The antibody Fv covers a largely helical surface of a DUF721 domain-containing protein from Schleiferiaceae, where aliphatic side chains and a tyrosine lie among serines, glutamates and a lysine.

Target sequence: MKRKNELSLGEVLQLLKKKYGWGDKMMEVAAKNAWYRILGPVAQNHTINISYERQTLTIHLNSSVLREELWMYKEKLIKAINEEIGQEEIVVKNIVLL

Starting design: VH: QVQLQQSGADLVRPGASVKLSCTASGFTITDYFMHWVKQRPEQGLEWIGRIELENGDTKYAPKFQDKATLTADTSSNTAYLQLSSLTSEDTAVYYCGRGLGLDSWGQGTTLTVSS VL: DIVMTQSQKLMSTSVGDRVSITCKASQIIYFFLAWYQQKPGQSPKPLIYLADDRHTGVPDRFTGSGSGTDFTLTINNVQSDDLADYFCLQFNSAPLTFGAGTKLELK

Predicted complex (target, then binder):
């Protein structure tokens, strides 16, 4: 660990984020962005809304076909979302498709 | 068990239109994306488009936008591919398929466009 | 459009060998890749979906691997029944696009 008595405000904030992790809002934004990047136009055309709470990403879809097929891909989606976010800690532990 | 039964081989003249059918058993077509794919020996497999019947959404590959029309009849559990203004370039085998990633395929329909 | 490149058009092998067929996407497609086997006069047979999941009834000697842009279909202990054309498909974004195929034949 670097000596702390010489840190800038930015460096202190980074150390606090590493110590306590991302705040809930940062995790929410990152998870939503990853969802749209991974699924692209399919997500944009079929996603009604997304919410994030307690490491669970809840996606409301306007297609029952897409919901059923993505449910089968759930574990791969979770892995891809966390890899796209690129944080050391797991941001999304579960996906709920409504 | 999942099956996609396609209509039989067809021989048509240039300039005509044709409507190919794909009847599903073992599932309901409104529950899946339904796709059509063209295959020629030198050009390989080409995706034509897909239809989602629950909401009426269709997507076409750009090169088929003015050539192909995807429809379906939910009462007969049958998807259709209509091809218009046929030319020799439309001579191919046409497959239907289901699901986001084409997890089941029909047996194919050979279309021959000849004078 | 996403271009799917199978750099090997033809591969010669012997029964019992291990072969690897590659497929490269022109942009990231994550895990939205499928592999198909096709024999003359037949429709494509699904082998692998989601990059590495075998379809029902596909022998364990068929293995899919990779993610992102670089994908591999590996056939261990090749059997004479495995001699066919092999295609990849990306289904991350429309238009869906196929590789040009790799033909596996006996030496």
């Amino acid at each position: 660990m670097k000596r702390k008595n010489e840190l800038s405000l930015g460096e202190v904030l980074q150390l606090l984020k590493k110590k306590y992790g991302w705040g809930d809002k940062m995790m929410e934004v990152a998870a939503k962005n990853a969802w749209y990047r991974i699924l692209g136009p399919v997500a944009q055309n079929h996603t009604i809304n997304i919410s994030y709470e307690r490491q669970t990403l809840t996606i409301h879809l306007n297609s029952s076909v897409l919901r059923e097929e993505l449910w089968m891909y759930k574990e791969k989606l979770i892995k891809a979302i966390n890899e796209e976010i690129g944080q050391e800690e797991i941001v999304v532990k579960n996906i709920v498709l409504l | 068990q999942v099956q996609l039964q396609q209509s039989g081989a067809d021989l048509v003249r240039p300039g005509a239109s044709v409507k190919l059918s794909c009847t599903a058993s073992g599932f309901t077509i409104t529950d899946y994306f339904m796709h059509w794919v063209k295959q020629r020996p030198e050009q390989g497999l080409e995706w034509i488009g897909r239809i989602e019947l629950e909401n009426g959404d269709t997507k076409y590959a750009p090169k088929f936008q003015d050539k192909a029309t995807l429809t379906a009849d939910t009462s007969s559990n049958t998807a259709y591919l209509q091809l218009s203004s046929l030319t020799s370039e439309d001579t191919a085998v046409y497959y239907c398929g289901r699901g986001l990633g084409l997890d089941s395929w029909g047996q194919g329909t050979t279309l021959t466009v000849s004078s | 459009d996403i271009v799917m490149t199978q750099s090997q058009k033809l591969m010669s092998t012997s029964v019992g060998d291990r072969v690897s067929i590659t497929c490269k996407a022109s942009q990231i497609i994550y895990f939205f890749l499928a592999w198909y086997q096709q024999k003359p006069g037949q429709s494509p047979k699904p082998l692998i979906y989601l990059a590495d999941d075998r379809h029902t009834g596909v022998p364990d000697r068929f293995t899919g691997s990779g993610s992102g842009t670089d994908f591999t279909l590996t056939i261990n202990n090749v059997q004479s029944d495995d001699l066919a054309d092999y295609f990849c498909l990306q289904f991350n974004s429309a238009p869906l696009t196929f590789g040009a195929g790799t033909k596996l034949e006996l030496k």

Numbering runs sequentially along each chain rather than by an antibody scheme. At the outset, the heavy chain meets target Ser63, Ser64, Val65 and Glu69. Light-chain Tyr30, Phe31 and Phe32 cover target residues 37 to 39 and a helical face running from Tyr73 to Glu84, while light-chain Asp52 and Asp53 form salt bridges with target Lys76. All structures and outcomes are computed rather than measured, with each change in binding reflecting how a variant's predicted interface scores.

## Step 1: Light-chain Phe32

Tyrosine in place of light-chain Phe32, in CDR-L1, is inferior by the score, so the starting design remains the current lead. The phenylalanine rests against target Ile38, Leu39 and Tyr73. A hydroxyl may be unwelcome in this nonpolar setting, but the variant cannot be modelled reliably enough to tell.

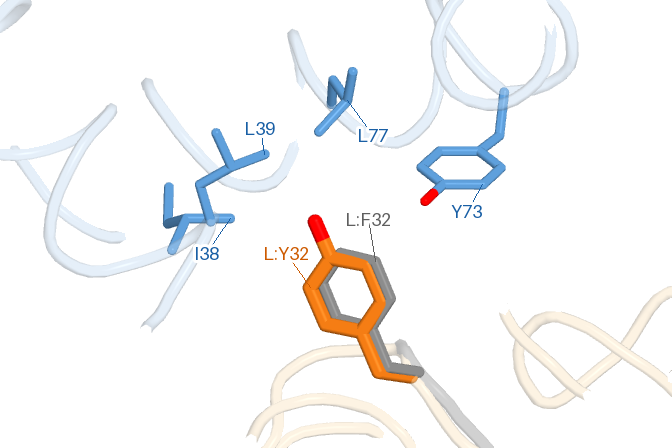
Tyrosine (orange) in place of light-chain Phe32 (gray), with target Ile38, Leu39, Tyr73 and Leu77 (blue). In every panel, a dashed line is a polar contact in that particular model; the text counts only contacts that most of the models share.

## Step 2: Heavy-chain Leu100

Methionine in place of heavy-chain Leu100, in CDR-H3, is superior by the score and gives a new lead. Both residues hydrogen-bond through their backbone to target Glu69, but methionine also packs against Leu66, Glu69 and Tyr73. Its longer, unbranched side chain probably reaches surface that leucine cannot.

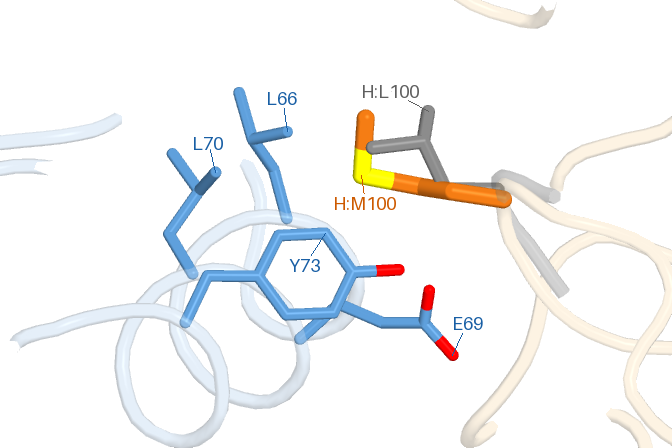
Methionine in place of heavy-chain Leu100, with target Leu66, Glu69, Leu70 and Tyr73.

## Step 3: Heavy-chain Asp57

With glutamate in place of heavy-chain Asp57, in CDR-H2, the score is essentially unchanged, and aspartate stays. It has no stable target contact here, and the longer acid only grazes target His46.

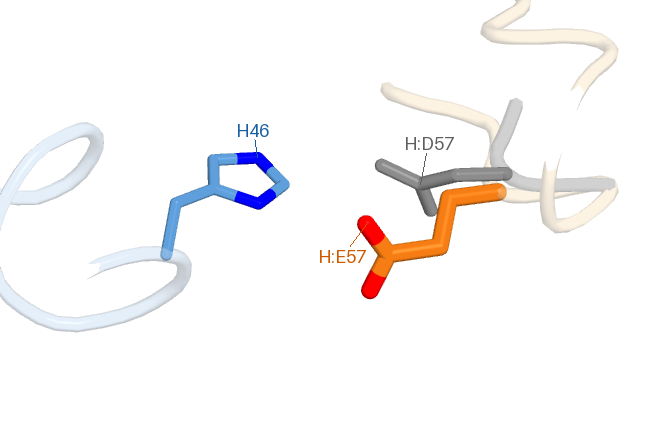
Glutamate in place of heavy-chain Asp57, with target His46.

## Step 4: Heavy-chain Glu52

Asparagine in place of heavy-chain Glu52, also in CDR-H2, is far inferior to the current lead and is discarded. Glutamate hydrogen-bonds to target Ser63 and lies against Val65. The shorter amide may fit this space poorly, although the predicted complex is too uncertain to show its contacts.

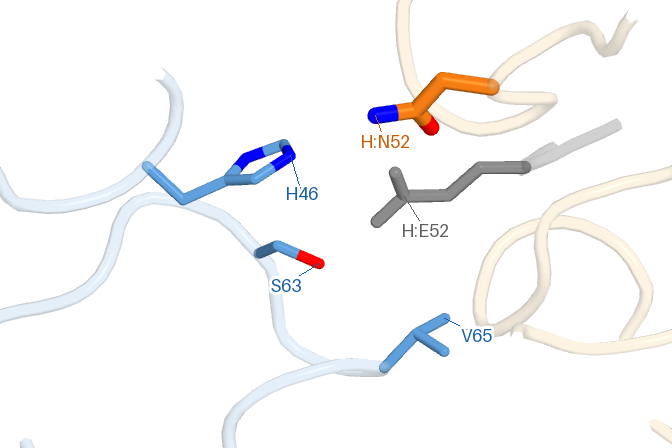
Asparagine in place of heavy-chain Glu52, with target His46, Ser63 and Val65.

## Step 5: Light-chain Asn92

Glutamine in place of light-chain Asn92, in CDR-L3, proves superior by the score and is carried forward. Either amide hydrogen-bonds to the backbone of target Ile38. The extra methylene might ease the geometry of that bond, but the contacts alone do not explain the gain.

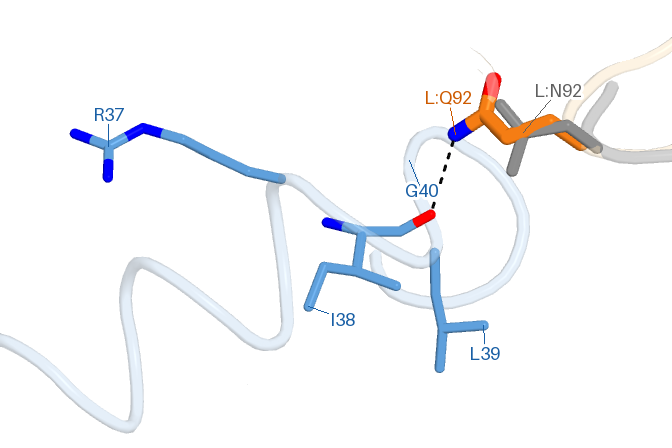
Glutamine in place of light-chain Asn92, with target Arg37, Ile38, Leu39 and Gly40.

## Step 6: Heavy-chain Asn55

Isoleucine in place of heavy-chain Asn55, in CDR-H2, scores about level with the current lead and is not adopted. Asparagine brushes target His46 and Asn62, whereas isoleucine settles against His46. Heavy-chain Glu54 also gains a hydrogen bond to the backbone of target Val65, yet these additions bring no clear advantage.

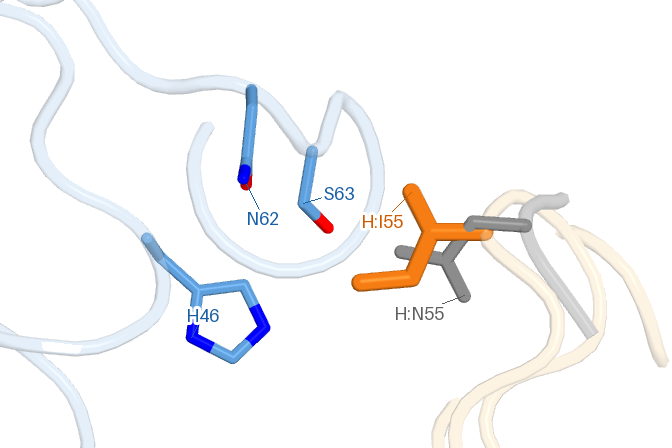
Isoleucine in place of heavy-chain Asn55, with target His46, Asn62 and Ser63.

## Step 7: Light-chain Ser93

Glutamine in place of light-chain Ser93, in CDR-L3, yields a design that is superior by the score and becomes the current lead. Both side chains make only glancing contact with target Pro41, leaving the improvement unexplained.

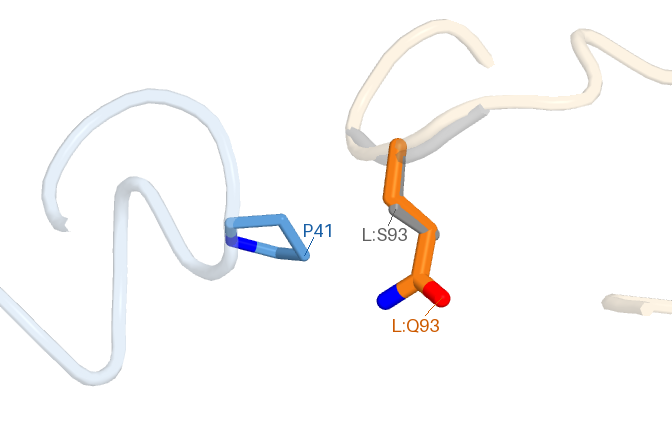
Glutamine in place of light-chain Ser93, with target Pro41.

## Step 8: Heavy-chain Glu52

Aspartate in place of heavy-chain Glu52 is inferior by a wide margin and is rejected. In the current lead, glutamate hydrogen-bonds to target His46 and Ser63 and touches Val65; aspartate keeps only the latter two contacts. Heavy-chain Glu54 also loses its bond to the backbone of target Ser64, suggesting that the shorter side chain unsettles the loop despite preserving its charge.

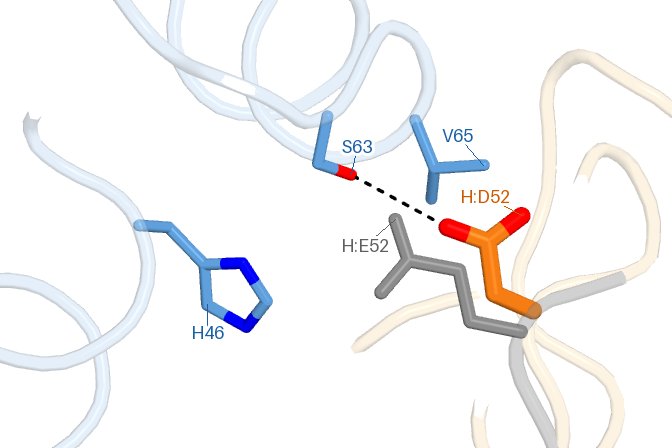
Aspartate in place of heavy-chain Glu52, with target His46, Ser63 and Val65.

## Step 9: Heavy-chain Glu52

Leucine in place of heavy-chain Glu52 is superior by the score and is retained. It keeps the packing against target Val65, and its neighbours take over the hydrogen bonds it cannot make. Heavy-chain Asp57 now bonds to target His46, while heavy-chain Glu54 bonds to target Ser63 and also meets Val65. Position 52 therefore appears to need nonpolar bulk more than charge, something leucine and the stem of glutamate supply better than aspartate or asparagine.

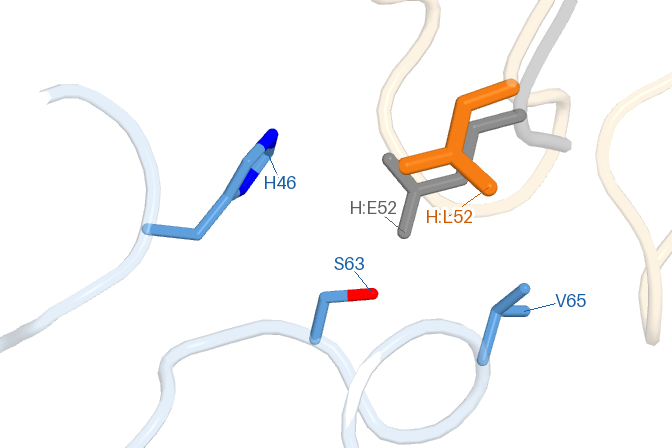
Leucine in place of heavy-chain Glu52, with target His46, Ser63 and Val65.

## Step 10: Heavy-chain Met100

With aspartate in place of heavy-chain Met100, the design is far inferior by the score, so methionine stays. The backbone hydrogen bond and packing with target Glu69 survive, but contact with Leu66 and Tyr73 disappears, and light-chain Phe91 also parts from target Tyr73. The likely cost is lost hydrophobic packing combined with repulsion between the new carboxylate and target Glu69.

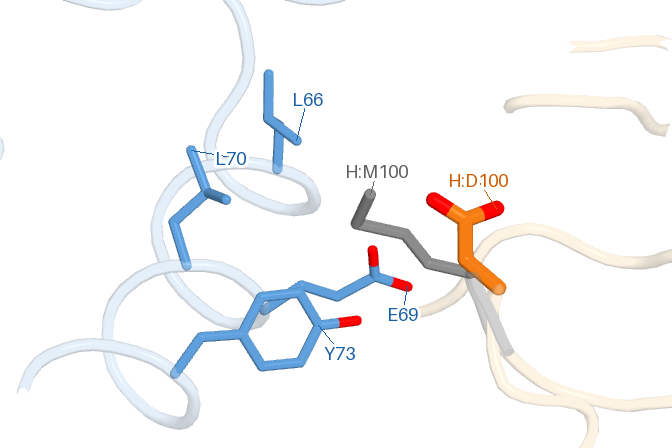
Aspartate in place of heavy-chain Met100, with target Leu66, Glu69, Leu70 and Tyr73.

## Step 11: Heavy-chain Glu54

Serine in place of heavy-chain Glu54, in CDR-H2, is greatly inferior to the current lead and is dropped. Glutamate lies along target Ser63, Ser64 and Val65, hydrogen-bonding to both serines and to the Ser64 backbone. The replacement only skims target Ser63 and seems too short to sustain this network. Heavy-chain Phe33 and Leu52 lose their packing against target Val65 as well.

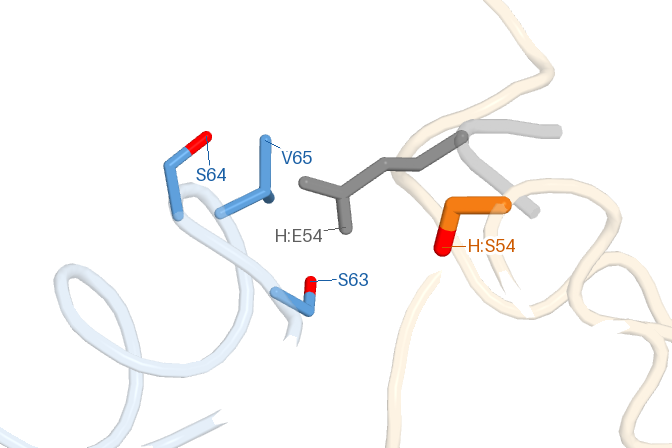
Serine in place of heavy-chain Glu54, with target Ser63, Ser64 and Val65.

## Step 12: Light-chain Phe91

Methionine in place of light-chain Phe91, in CDR-L3, is inferior by the score and is not kept. Phenylalanine leans on target Tyr73, whereas methionine finds no lasting contact. A rigid aromatic ring probably suits the tyrosine better here than a flexible chain.

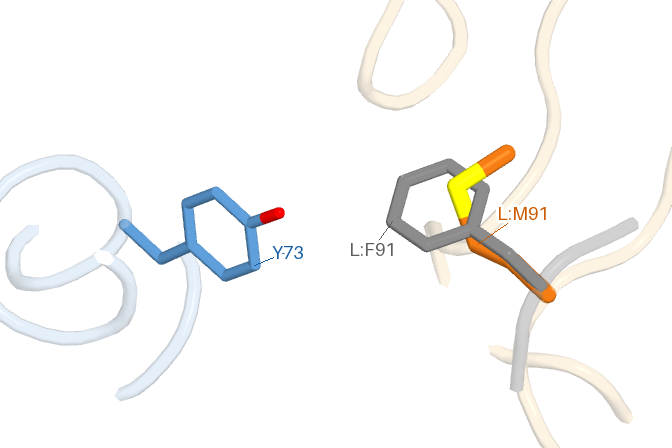
Methionine in place of light-chain Phe91, with target Tyr73.

## Step 13: Heavy-chain Asp57

Isoleucine in place of heavy-chain Asp57 makes little difference to the score, and the current lead stands. The mutation trades the hydrogen bond to target His46 for a faint touch, which suggests that this bond contributes little.

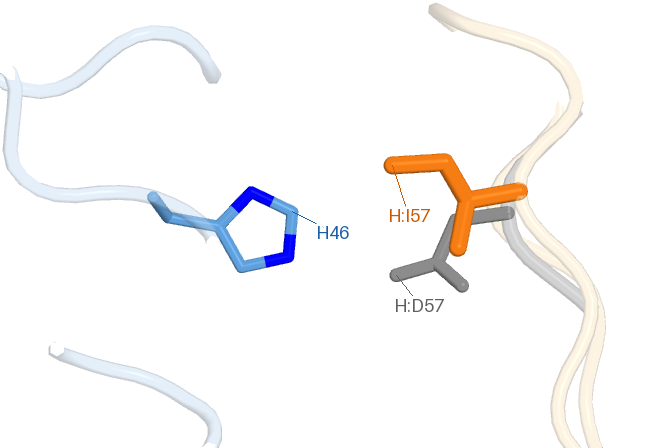
Isoleucine in place of heavy-chain Asp57, with target His46.

## Step 14: Heavy-chain Gly99

Aspartate in place of heavy-chain Gly99, in CDR-H3, comes out inferior by the score and is set aside. Glycine scarcely meets target Glu69, but aspartate presses a like charge against it, and heavy-chain Met100 loses contact with target Tyr73. Repulsion, added bulk or both may shift the loop.

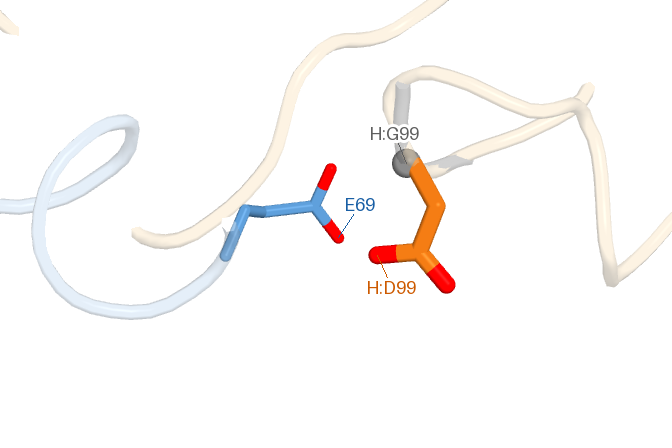
Aspartate in place of heavy-chain Gly99, with target Glu69.

## Step 15: Light-chain Phe31

Glycine in place of light-chain Phe31, in CDR-L1, is far inferior by the score, and phenylalanine remains. The ring spans target Tyr73, Lys76, Leu77 and Ala80, while glycine holds no steady contact. Heavy-chain Met100 also shifts from target Leu66 to Leu70. Uncovering the helical face is the likeliest cause of the decline.

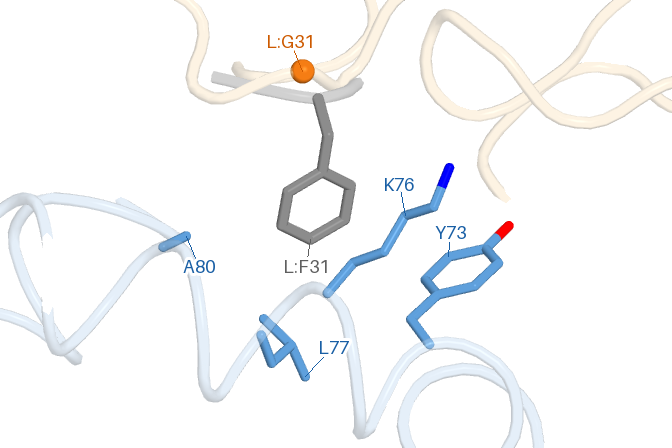
Glycine in place of light-chain Phe31, with target Tyr73, Lys76, Leu77 and Ala80.

## Step 16: Heavy-chain Gly99

With glutamate in place of heavy-chain Gly99, the variant is inferior to the current lead and goes no further. Like aspartate, it puts a negative charge beside target Glu69 and separates heavy-chain Met100 from target Tyr73. Because both replacements are acidic and larger than glycine, the effects of charge and size cannot be distinguished.

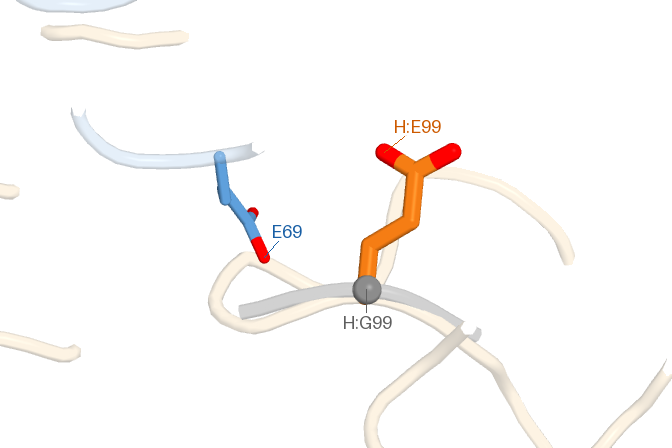
Glutamate in place of heavy-chain Gly99, with target Glu69.

## Step 17: Heavy-chain Glu54

Arginine in place of heavy-chain Glu54 is far inferior by the score and is rejected. It keeps none of the contacts with target Ser63, Ser64 and Val65. New contacts from heavy-chain Tyr32 to target Val65 and from heavy-chain Asn55 to target Asn62 do not compensate. Taken with the serine mutation, this suggests that the site needs a hydrogen-bond acceptor with the reach of glutamate.

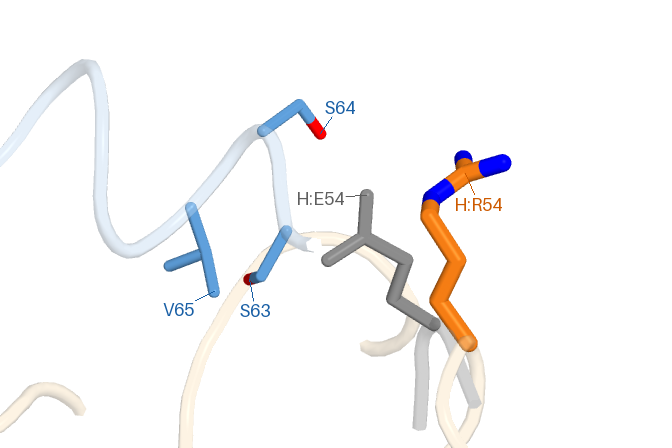
Arginine in place of heavy-chain Glu54, with target Ser63, Ser64 and Val65.

## Step 18: Light-chain Leu50

Serine in place of light-chain Leu50, in CDR-L2, is comparable by the score, so leucine is kept. Leucine packs against target Tyr73 and Lys76; serine still meets the tyrosine and hydrogen-bonds to the lysine through both side chain and backbone. Heavy-chain Met100 and light-chain Phe32 lose contact with target Tyr73, so polar gains may offset lost packing.

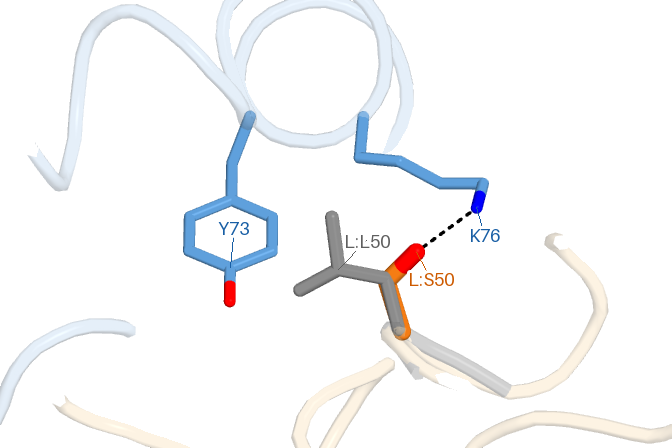
Serine in place of light-chain Leu50, with target Tyr73 and Lys76.

## The resulting design and the target's preferences

The best design carries leucine in place of Glu52 and methionine in place of Leu100 in the heavy chain, with glutamine in place of both Asn92 and Ser93 in the light chain. It is far superior to the starting design by the score, and its interface is predicted with confidence.

Final design: VH: QVQLQQSGADLVRPGASVKLSCTASGFTITDYFMHWVKQRPEQGLEWIGRILLENGDTKYAPKFQDKATLTADTSSNTAYLQLSSLTSEDTAVYYCGRGMGLDSWGQGTTLTVSS VL: DIVMTQSQKLMSTSVGDRVSITCKASQIIYFFLAWYQQKPGQSPKPLIYLADDRHTGVPDRFTGSGSGTDFTLTINNVQSDDLADYFCLQFQQAPLTFGAGTKLELK

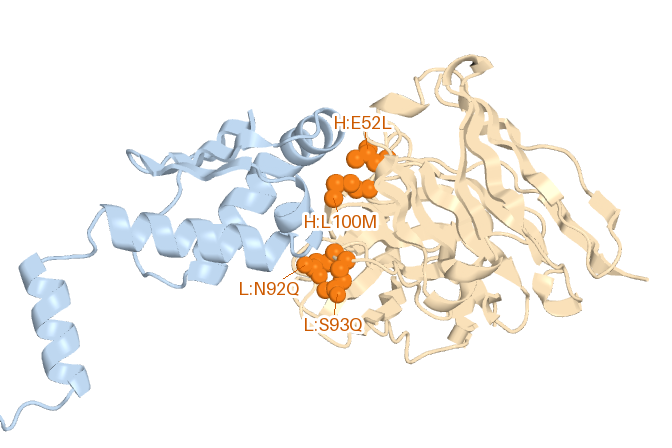
The final complex, with the target pale blue, the binder pale orange and side chains that differ from the start as orange spheres.

In the heavy chain, the predictions favor glutamate at 54 to bond with target Ser63 and Ser64, leucine at 52 against target Val65, and methionine at 100 reaching target Leu66 and Tyr73. In the light chain, they favor phenylalanines at 31, 32 and 91 around target Tyr73 and, for less evident reasons, glutamines at 92 and 93. Light-chain Tyr30 and the salt bridges to target Lys76 persist but are untested. Heavy-chain positions 55 and 57 and light-chain position 50 tolerate the mutations tried.

The predictions disfavor acids at heavy-chain 99 or 100 beside target Glu69, short polar residues at heavy-chain 52, and serine or arginine at heavy-chain 54. They also weigh against removing the rings at light-chain 31 and 91 or adding a hydroxyl at light-chain 32. Overall, they point to a binder that surrounds the target's tyrosine with nonpolar side chains and offers its serine pair a well-placed carboxylate.